Target, a core-binding (CB) domain-containing protein from Oscillospiraceae: MEELFKEWLANHTTLSANSVYKYSRAIVSISNDMISEKVLSASLYTITSSGDLTPLIKEIYSNASFMQKDKRGNKMYSNALNHYYDFLKER

Starting antibody Fv, numbered sequentially along each chain: VH: EVKLVESGGGLVKLGGSLKLSCAASGFTFSDSAMSWVRQTPEKRLELVAAINYDGSRTYYPDTVKGLFTISRDNAKNTLYLQMSRLKSEDTALYYCTRSDIDSDDPSMLGYWGQGTSVTVSS VL: DIVLTQSTSSLSASLGDRVTITCRASQDILISLSWYQQRPDGTVKLLIYYVDELYSGVPSRFSGSGSGTDYSLTITNLEQEDIATYFCQQRNSYGFFTFGGGTKLEIK

Predicted complex (target, then binder):
């Protein structure tokens, strides 16, 4: 899913190559953190529908560690989730 | 101080053409995504066109795709909107807008000009 | 296209009041929601981005909230300068964005 997401970002958004890389890797970072926190059981890249992603995002937003990291990063991680959601809606 | 000054609006005949300009100052123009947003007589706000910092990517809603062209001249700090085959539905106040939060996101409209009025008459 | 509905087109309140303006999206928009203020003279300003992030220079009496399809702008300690029309905006990854129909706030 990561390679498909990167390809979609590059072809369907205004994002620079640096931002495509940044957001695709942010999904990995979120996944690792949330598995460590026991919020997720597997990488978000295993989620293939927007309907399955939505409840997971709500749980992630309820996690204080995520919210602090996201605020420190100027919502970069939340924005990565938003792009992944848009990508899955296209599927 | 950031300033966006639109010009080139006016009365134009149905099917006619018009080119709007936006003179920008008070910021590094070449670092900013820009958009044209119009306000209809019914007071609705609508995206018309968006452009990233170097002009390599543009976006148009289907209603104006193929009819309007957004462009920029970073050497002159000027944003443009070329409008063609104008319809009565294109009557609006046209705002020049600047992205401020993320240079890759032309929708984060931190600054707006005063607008230039376009009236399409039959 | 995602439709944003501001069900209240006009609202009257007294100075010092707390006011809430709502915006409903036709589908889930996550953090893609912003709020804008248009003053009677036509001046437009960004107030809130990413649902709840206060734009630089905006008074702390403005706040945003919501998730899924339901979003709100709250103004506390209403002041005369808050007479304006308020628009919600959503965006997507393609750089496309749409606005709600606006809510006009008047001080009685």

All structures and binding labels given here came from computational prediction, and none was measured.

## Mutant 1

Light Leu30Ile/Tyr50Phe was annotated as strongly affinity-reducing in the prediction. In the starting sequence, which remained the working design, light Leu30 in CDR-L1 lay against target Ile57, Asn82 and Tyr85, and light Tyr50 in CDR-L2 against target Lys75. The mutant yielded no reliable binding geometry. Moving a branch point and removing a hydroxyl were conservative changes, and the original contacts did not explain so large an effect.

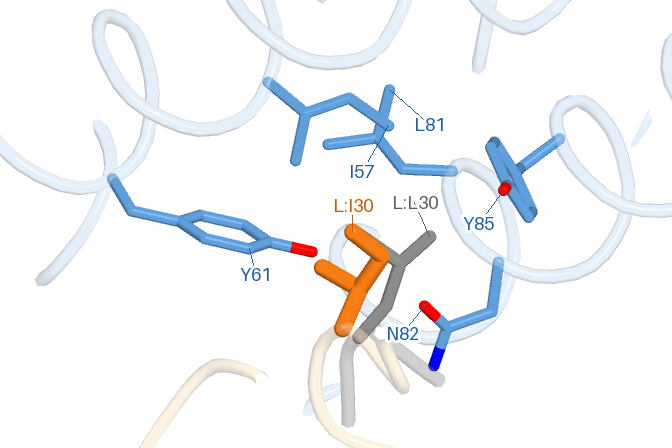
Light Leu30Ile near target Ile57, Asn82 and Tyr85, with the old side chain gray, the new one orange and target residues blue. Only one of the repeated predictions is pictured each time, with dashes for its possible hydrogen bonds; the text follows the consensus of the predictions, so the two can differ.

## Mutant 2

Binding-wise, the heavy Asp104Arg/light Asn92Asp mutant was predicted to be severely impaired, and it could not be placed with confidence. Heavy Asp104 in CDR-H3 had hydrogen-bonded to target Thr14, Ser16 and Ser19 and rested against Leu15. A long cation probably suited these serines poorly compared with a short carboxylate. Light Asn92Asp also introduced a negative charge near target Asp86, so either replacement could have contributed.

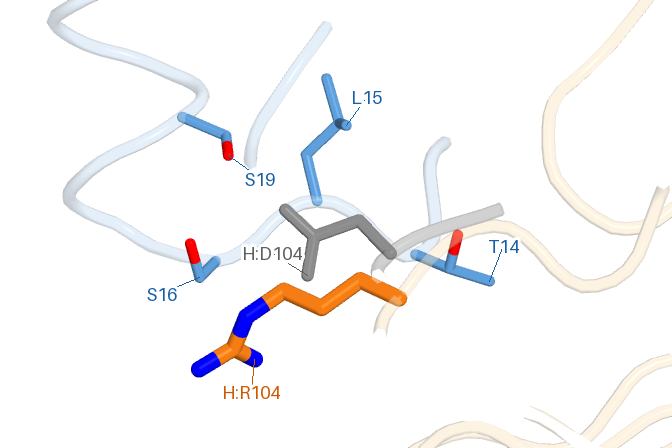
Heavy Asp104Arg, laid onto the earlier design's pose, beside target Thr14, Leu15, Ser16 and Ser19.

## Mutant 3

For heavy Ala33Phe/light Tyr94Asn, the computed binding call was much weaker than for the working design. Light Tyr94 in CDR-L3 had contacted target Trp8 and His12 and hydrogen-bonded to Glu90, whereas heavy Ala33 in CDR-H1 had no consistent target contact. No dependable complex emerged. The added phenyl ring may have crowded neighboring antibody loops, but its effect could not be separated from the loss of the tyrosine.

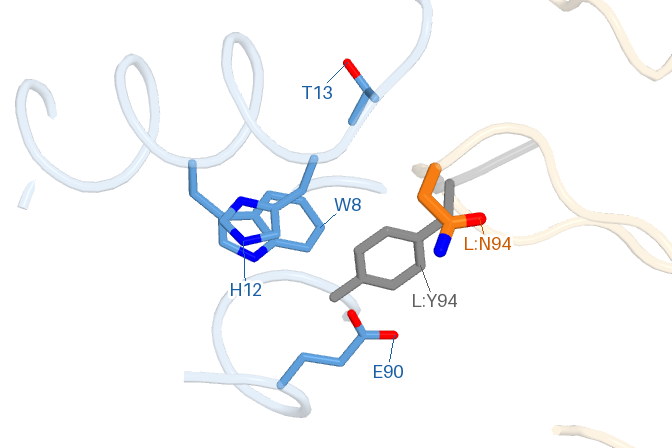
Light Tyr94Asn with target Trp8, His12, Thr13 and Glu90.

## Mutant 4

The predicted annotation for heavy Tyr59Phe/light Tyr50Phe was strongly affinity-reducing, with the binding mode left uncertain. Heavy Tyr59 in CDR-H2 had touched target Thr14 and hydrogen-bonded to the His12 backbone, a bond that a phenylalanine side chain could not make. That loss was a possible cause, although light residue 50, beside target Lys75, gave up its hydroxyl at the same time.

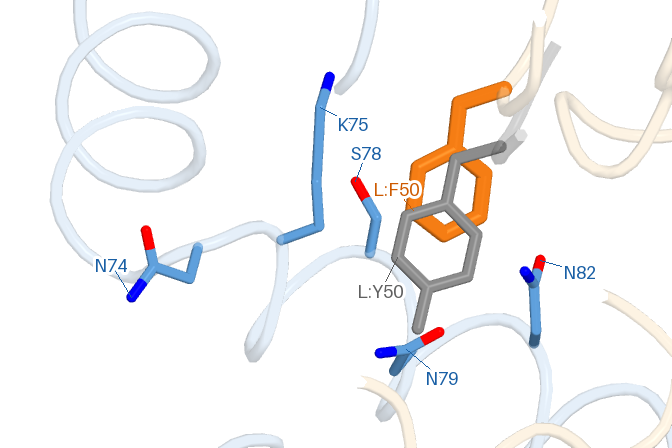
Light Tyr50Phe near target Asn74, Lys75, Ser78 and Asn79.

## Mutant 5

In terms of binding, light Ile31Thr/Tyr94Ser was modelled as impaired. Light Thr31 in CDR-L1 kept the isoleucine's contact with target Ser78 but traded that with Asn79 for a hydrogen bond to Asn82. Light Ser94 only grazed target His12 and Thr13, no longer reaching Trp8 or Glu90. Light Asp28 gained a salt bridge to target Lys58, but the new polar contacts apparently did not offset the combined losses.

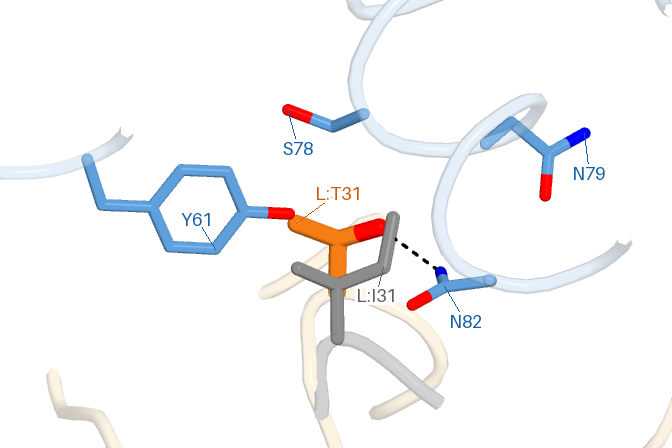
Light Ile31Thr with target Tyr61, Ser78, Asn79 and Asn82.

## Mutant 6

Light Asp52Val/Arg91Val received a predicted binding call far below that of the working design. Light Asp52 in CDR-L2 had formed a salt bridge with target Lys75, and light Arg91 in CDR-L3 a hydrogen bond with target Asn79. Valine could supply neither interaction, which plausibly explained why no convincing complex was obtained.

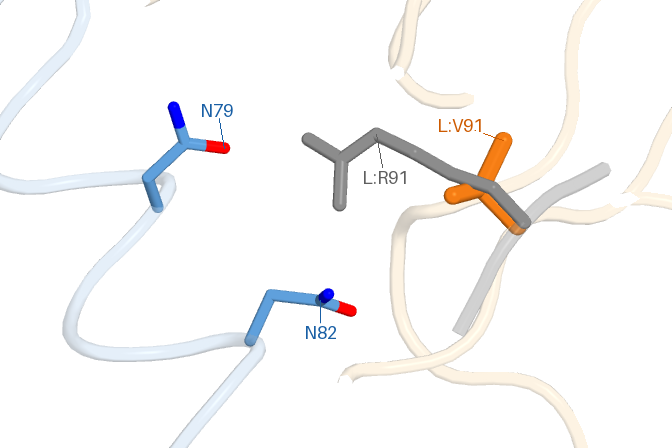
Light Arg91Val beside target Asn79 and Asn82.

## Mutant 7

Light Leu30Phe/Tyr50Lys was annotated as affinity-reducing in the model. The larger light Phe30 retained target Ile57 and Tyr85 but touched Thr54 instead of Asn82, while light Lys50 stayed against target Lys75 and hydrogen-bonded to Asn79. The antibody shifted, gaining salt bridges from light Asp28 to target Lys58 and from light Arg91 to target Asp86. However, light Ile31 left target Asn79, and heavy Asp104 lost hydrogen bonds to target Thr14 and Ser16. The cost may therefore have arisen partly far from the replacements.

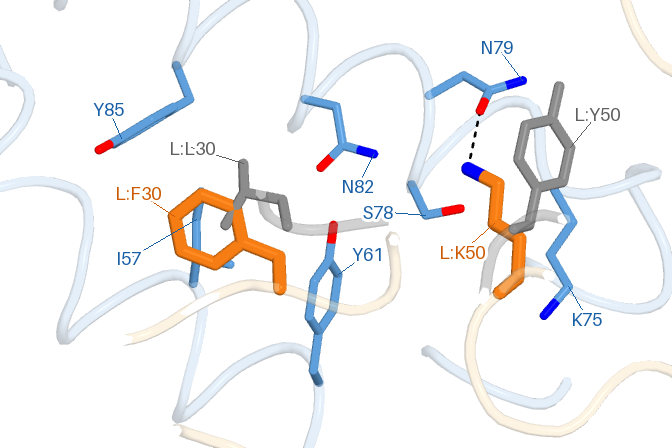
Light Leu30Phe/Tyr50Lys with target Ile57, Lys75, Asn79, Asn82 and Tyr85.

## Mutant 8

Binding-wise, light Asp28Glu/Leu30Ile was predicted to be improved, and it became the working design. In CDR-L1, light Asp28 had only brushed target Thr54 and Tyr85, whereas the longer Glu28 lay against Thr54 and formed a salt bridge with Lys58. Light Ile30 kept the leucine's contacts, added target Leu81 and made a backbone hydrogen bond to Tyr61. Light Ile31 also gained contact with target Lys75 and a backbone hydrogen bond to Asn82.

The loop appeared to sit more snugly on the target helices. Because light Leu30Ile had also been present in mutant 1, its effect probably depended on the accompanying replacement.

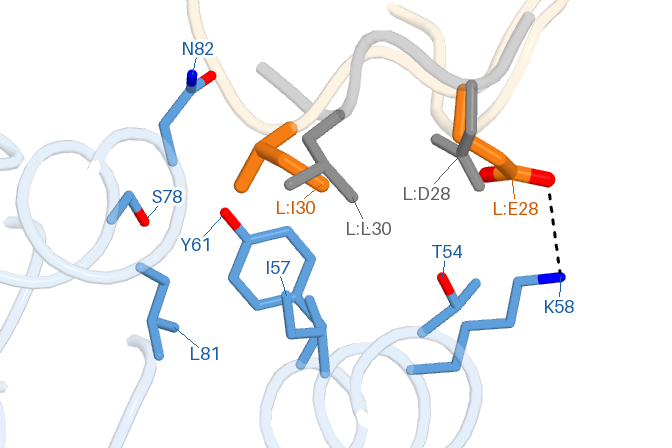
Light Asp28Glu/Leu30Ile with target Thr54, Ile57, Lys58, Tyr61, Leu81 and Asn82.

## Mutant 9

For heavy Arg57Thr/light Asn92Gln, computed binding was greatly weakened relative to the working design. Heavy Arg57 in CDR-H2 had hydrogen-bonded to the target backbone at Ala10 and Thr13 and rested on Thr14. Threonine, probably too short for this role, made only marginal contact, as did light Gln92 near target Asp86 and Glu90. Heavy Pro106 gained contact with target Thr14, but light Ile30 lost its interactions with target Tyr61 and Leu81.

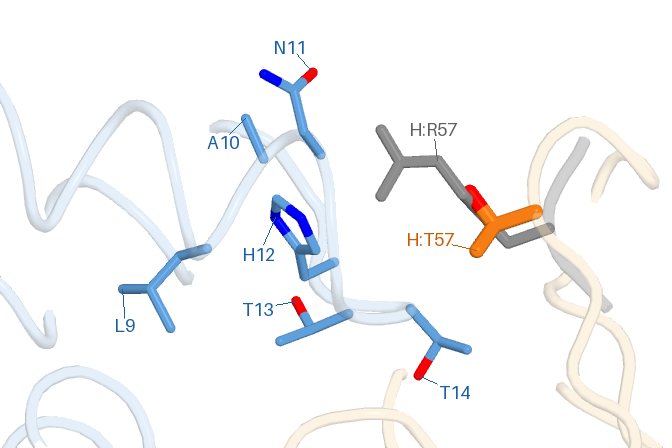
Heavy Arg57Thr beside target Ala10, Asn11, Thr13 and Thr14.

## Mutant 10

The computed annotation for light Glu28Asp/Tyr50Arg was strongly affinity-reducing. Light Asp28 kept the salt bridge to target Lys58 but no longer lay against Thr54. Light Arg50 preserved the tyrosine's contact and backbone hydrogen bond with target Lys75 but lost Asn79. As in mutant 7, the antibody moved and heavy Asp104 lost hydrogen bonds to target Thr14 and Ser16. Both mutants put a cation beside target Lys75, suggesting that like charges there disturbed the fit.

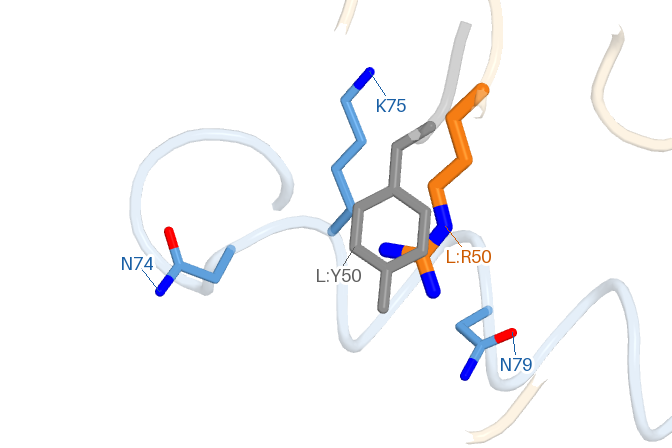
Light Tyr50Arg with target Asn74, Lys75 and Asn79.

## Mutant 11

Predicted binding of light Arg91Met/Ser93Phe was severely impaired, and its placement was unresolved. Methionine could not reproduce the hydrogen bond from light Arg91 to target Asn79. Light Ser93 had nestled against target Trp8 while hydrogen-bonding to His83 and Asp86, the latter through both side chain and backbone. Phenylalanine lacked the hydroxyl and was probably too bulky for that site.

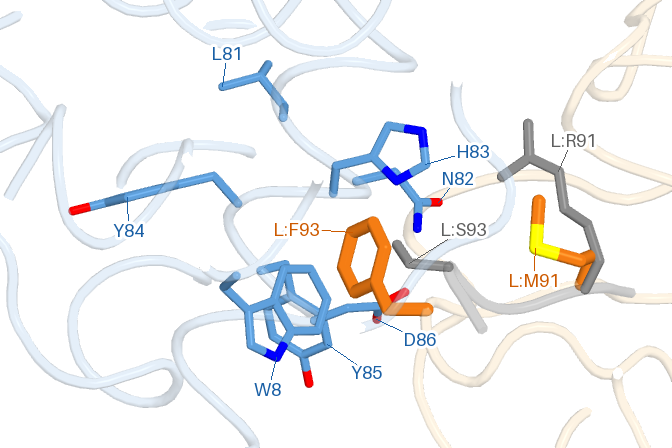
Light Arg91Met/Ser93Phe, laid onto the earlier design's pose, near target Trp8, Asn82, His83 and Asp86.

## Mutant 12

For light Asn92Tyr/Ser93Pro, the modelled binding call was much weaker than for the working design. Light Tyr92 made more contact than the asparagine, lying along target Asp86 and Lys89 and hydrogen-bonding to Glu90. Light Pro93, however, had neither a hydroxyl nor a backbone NH, and it lost the bonds to target His83 and Asp86. Light Tyr94 moved from target Trp8 toward Thr13, Thr14 and Leu15, and light Ile30 lost target Tyr61 and Leu81. The new contacts seemed a poor substitute for the serine's network.

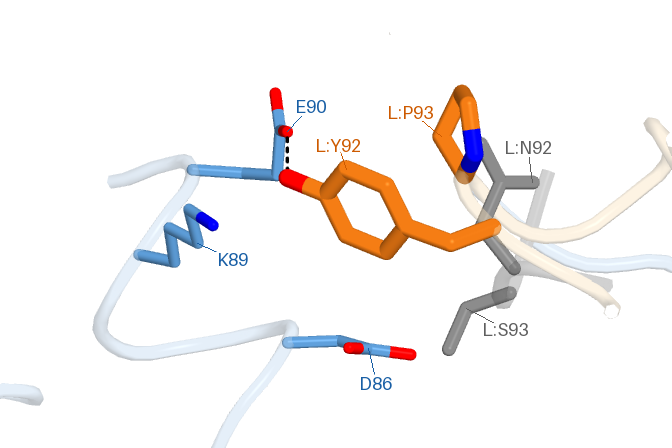
Light Asn92Tyr/Ser93Pro, with the old binder laid onto the new pose, beside target Asp86, Lys89 and Glu90.

## Mutant 13

Heavy Asp105Ser/light Ile30Leu was annotated as strongly affinity-reducing in the prediction and gave no trustworthy complex. Restoring leucine may have undone the fit of light Ile30 against target Leu81 and Tyr61, although the starting design had accommodated leucine. Heavy Asp105 in CDR-H3 had no persistent target contact, so any effect there was presumably indirect. The contacts did not account for the size of the drop.

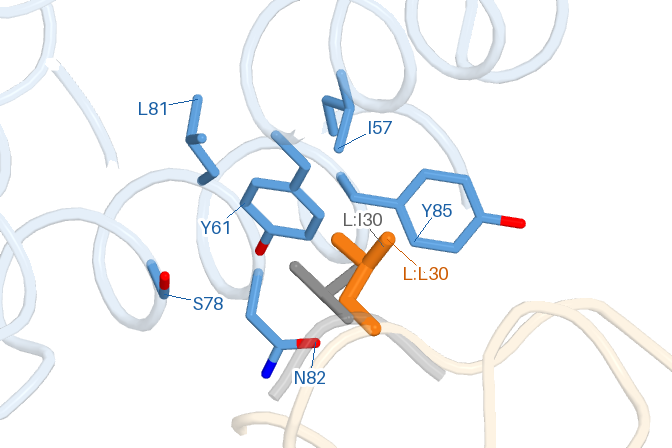
Light Ile30Leu with target Ile57, Tyr61, Leu81, Asn82 and Tyr85.

## Mutant 14

Binding-wise, heavy Thr58Lys/light Tyr94Asn was computed to be improved, and it became the working design. Heavy residue 58 in CDR-H2 did not engage the target steadily before or after. Light Asn94 gave up the tyrosine's contacts with target Trp8 and Glu90 and only skimmed His12 and Thr13, while heavy Pro106 gained contact with target Thr14. These changes did not readily explain the gain. They did indicate that the tyrosine was dispensable here, casting suspicion on the partner replacements in mutants 3 and 5.

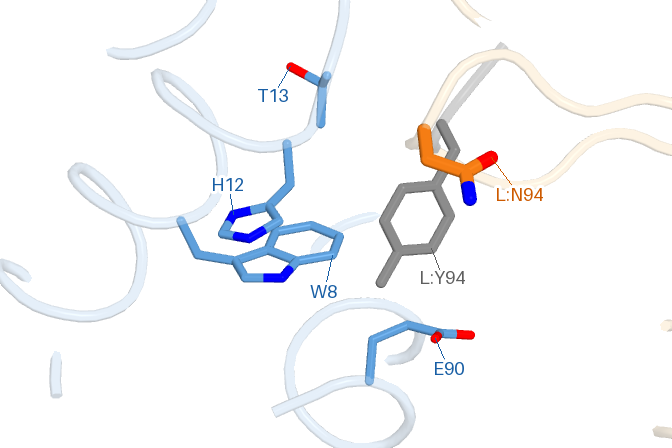
Light Tyr94Asn near target Trp8, His12, Thr13 and Glu90.

## Mutant 15

Light Ile30Gln/Tyr50Ser drew a predicted binding call far below that of the working design, with no well-defined binding mode. Glutamine brought a polar amide to the largely hydrophobic patch of target Ile57, Leu81 and Tyr85. Serine removed the ring of light Tyr50, which had covered target Lys75 and Asn79 and by now also hydrogen-bonded to Asn79. Both replacements probably sacrificed nonpolar packing.

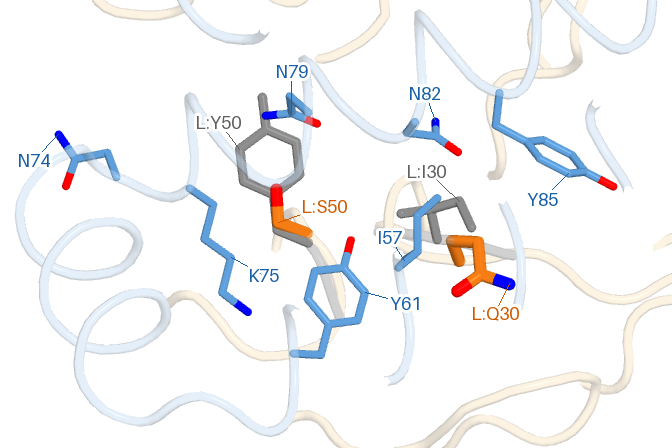
Light Ile30Gln/Tyr50Ser with target Ile57, Tyr61, Lys75, Asn79 and Tyr85.

## Mutant 16

The predicted annotation for heavy Tyr53Leu/light Tyr50Phe was affinity-enhancing, and the mutant became the working design. Light Phe50 lost the hydrogen bond to target Asn79 but kept its packing on Lys75 and Asn79 and its backbone bond to Lys75. Heavy residue 53 in CDR-H2 had no stable target contact in either form. Nearby, heavy Arg57 gained contact and a hydrogen bond with the backbone of target Asn11. Light Asn92 formed a hydrogen bond to target Glu90, while heavy Asp104 lost packing against target Ser16.

The hydroxyl at light position 50 thus appeared unnecessary in this background. Neither replacement could be credited alone, particularly as light Tyr50Phe had also been part of mutants 1 and 4.

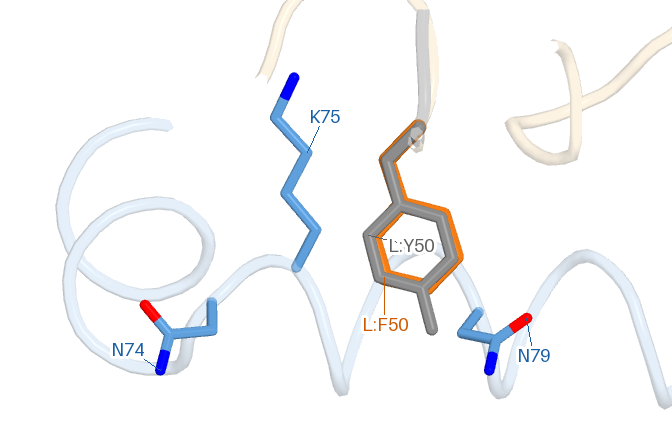
Light Tyr50Phe beside target Asn74, Lys75 and Asn79.

## Mutant 17

In terms of binding, heavy Asp104Asn/light Ser32Pro was predicted to be severely impaired, and no credible arrangement was found. Asparagine kept the size of heavy Asp104 but removed its charge, probably weakening the hydrogen bonds to target Ser16 and Ser19. Light Ser32 in CDR-L1 had bonded to target Asn82 through side chain and backbone, and proline removed both the hydroxyl and the amide hydrogen. Either change could have been responsible.

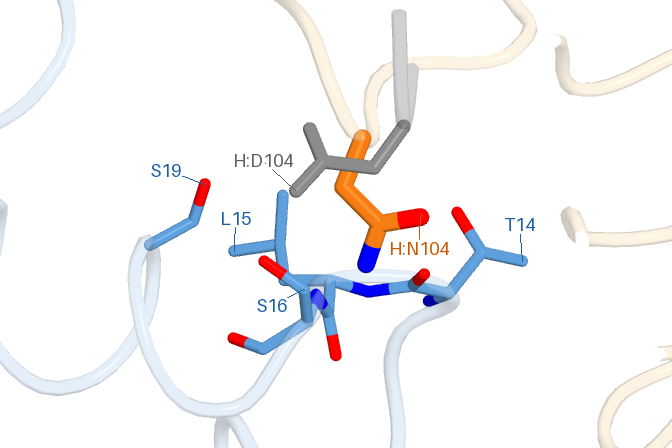
Heavy Asp104Asn, laid onto the earlier design's pose, with target Thr14, Leu15, Ser16 and Ser19.

## Mutant 18

For light Ile30Val/Ile31His, the computed binding call was greatly weakened relative to the working design. The smaller light Val30 retained target Ile57 and Tyr85 but lost Tyr61, Leu81 and Asn82. Light His31 kept target Ser78 and hydrogen-bonded to Tyr61, but relinquished Lys75, Asn79 and Asn82. Hydrogen bonds from light Gln27 to target Lys89 and from light Ser32 to target Asn82 also disappeared, suggesting that CDR-L1 as a whole had loosened.

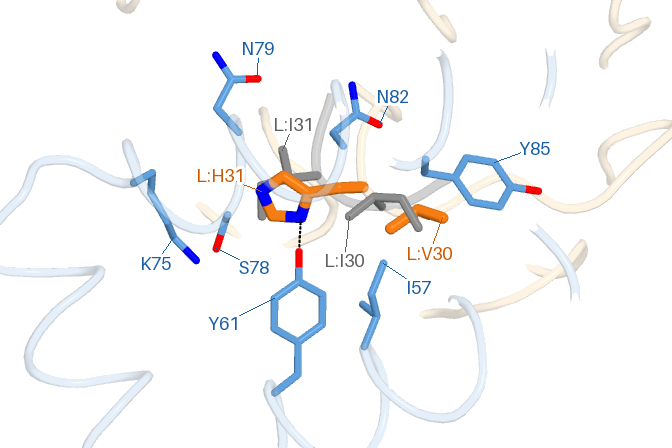
Light Ile30Val/Ile31His with target Ile57, Tyr61, Ser78, Asn79, Asn82 and Tyr85.

## Final design and target preferences

Mutant 16 was the best design overall, carrying heavy Tyr53Leu/Thr58Lys and light Asp28Glu/Leu30Ile/Tyr50Phe/Tyr94Asn. Its interface was modelled with confidence, and its predicted binding was far better than that of the starting design.

Final sequence: VH: EVKLVESGGGLVKLGGSLKLSCAASGFTFSDSAMSWVRQTPEKRLELVAAINLDGSRKYYPDTVKGLFTISRDNAKNTLYLQMSRLKSEDTALYYCTRSDIDSDDPSMLGYWGQGTSVTVSS VL: DIVLTQSTSSLSASLGDRVTITCRASQEIIISLSWYQQRPDGTVKLLIYFVDELYSGVPSRFSGSGSGTDYSLTITNLEQEDIATYFCQQRNSNGFFTFGGGTKLEIK

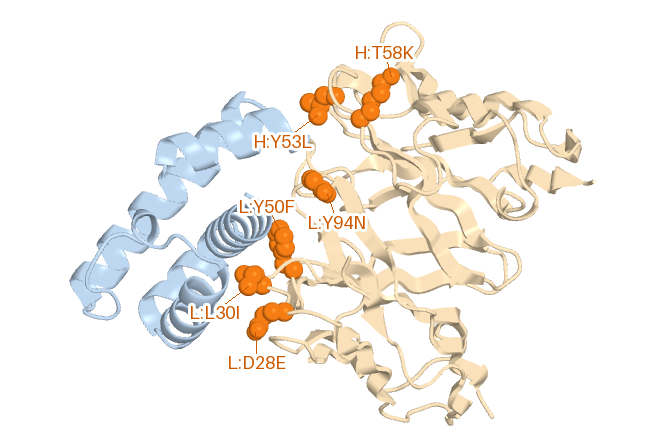
The whole final complex, with the target pale blue, the binder pale orange and side chains that differ from the start shown as orange spheres.

Because replacements were always made in pairs, preferences at single positions remained inferences. On the target helices, the predictions favored isoleucine at light 30 against target Ile57, Leu81 and Tyr85, with light Ile31 and Ser32 holding target Asn82 and light Glu28 reaching target Thr54 and Lys58. Around target Lys75, they favored an uncharged aromatic ring at light 50, accompanied by the acidic light Asp52 and Glu53. In CDR-L3, they favored light Arg91 as a donor to target Asn79 and the small, polar light Ser93 against target Trp8, His83 and Asp86, whereas light 94 did not need a ring. Along the target segment from Asn11 to Ser19, they favored the long donor heavy Arg57 and the short carboxylate of heavy Asp104.

The predictions disfavored mutants with a cation at light 50, proline at light 32 or 93, a bulky group at light 93, or a nonpolar residue at light 91. The same held for smaller, polar or aromatic substitutes for light Ile30 and for loss of the charge at heavy 104. New contacts generally brought no predicted benefit when they came at the expense of the CDR-L1 fit or the hydrogen bonds of light Ser93 and heavy Asp104.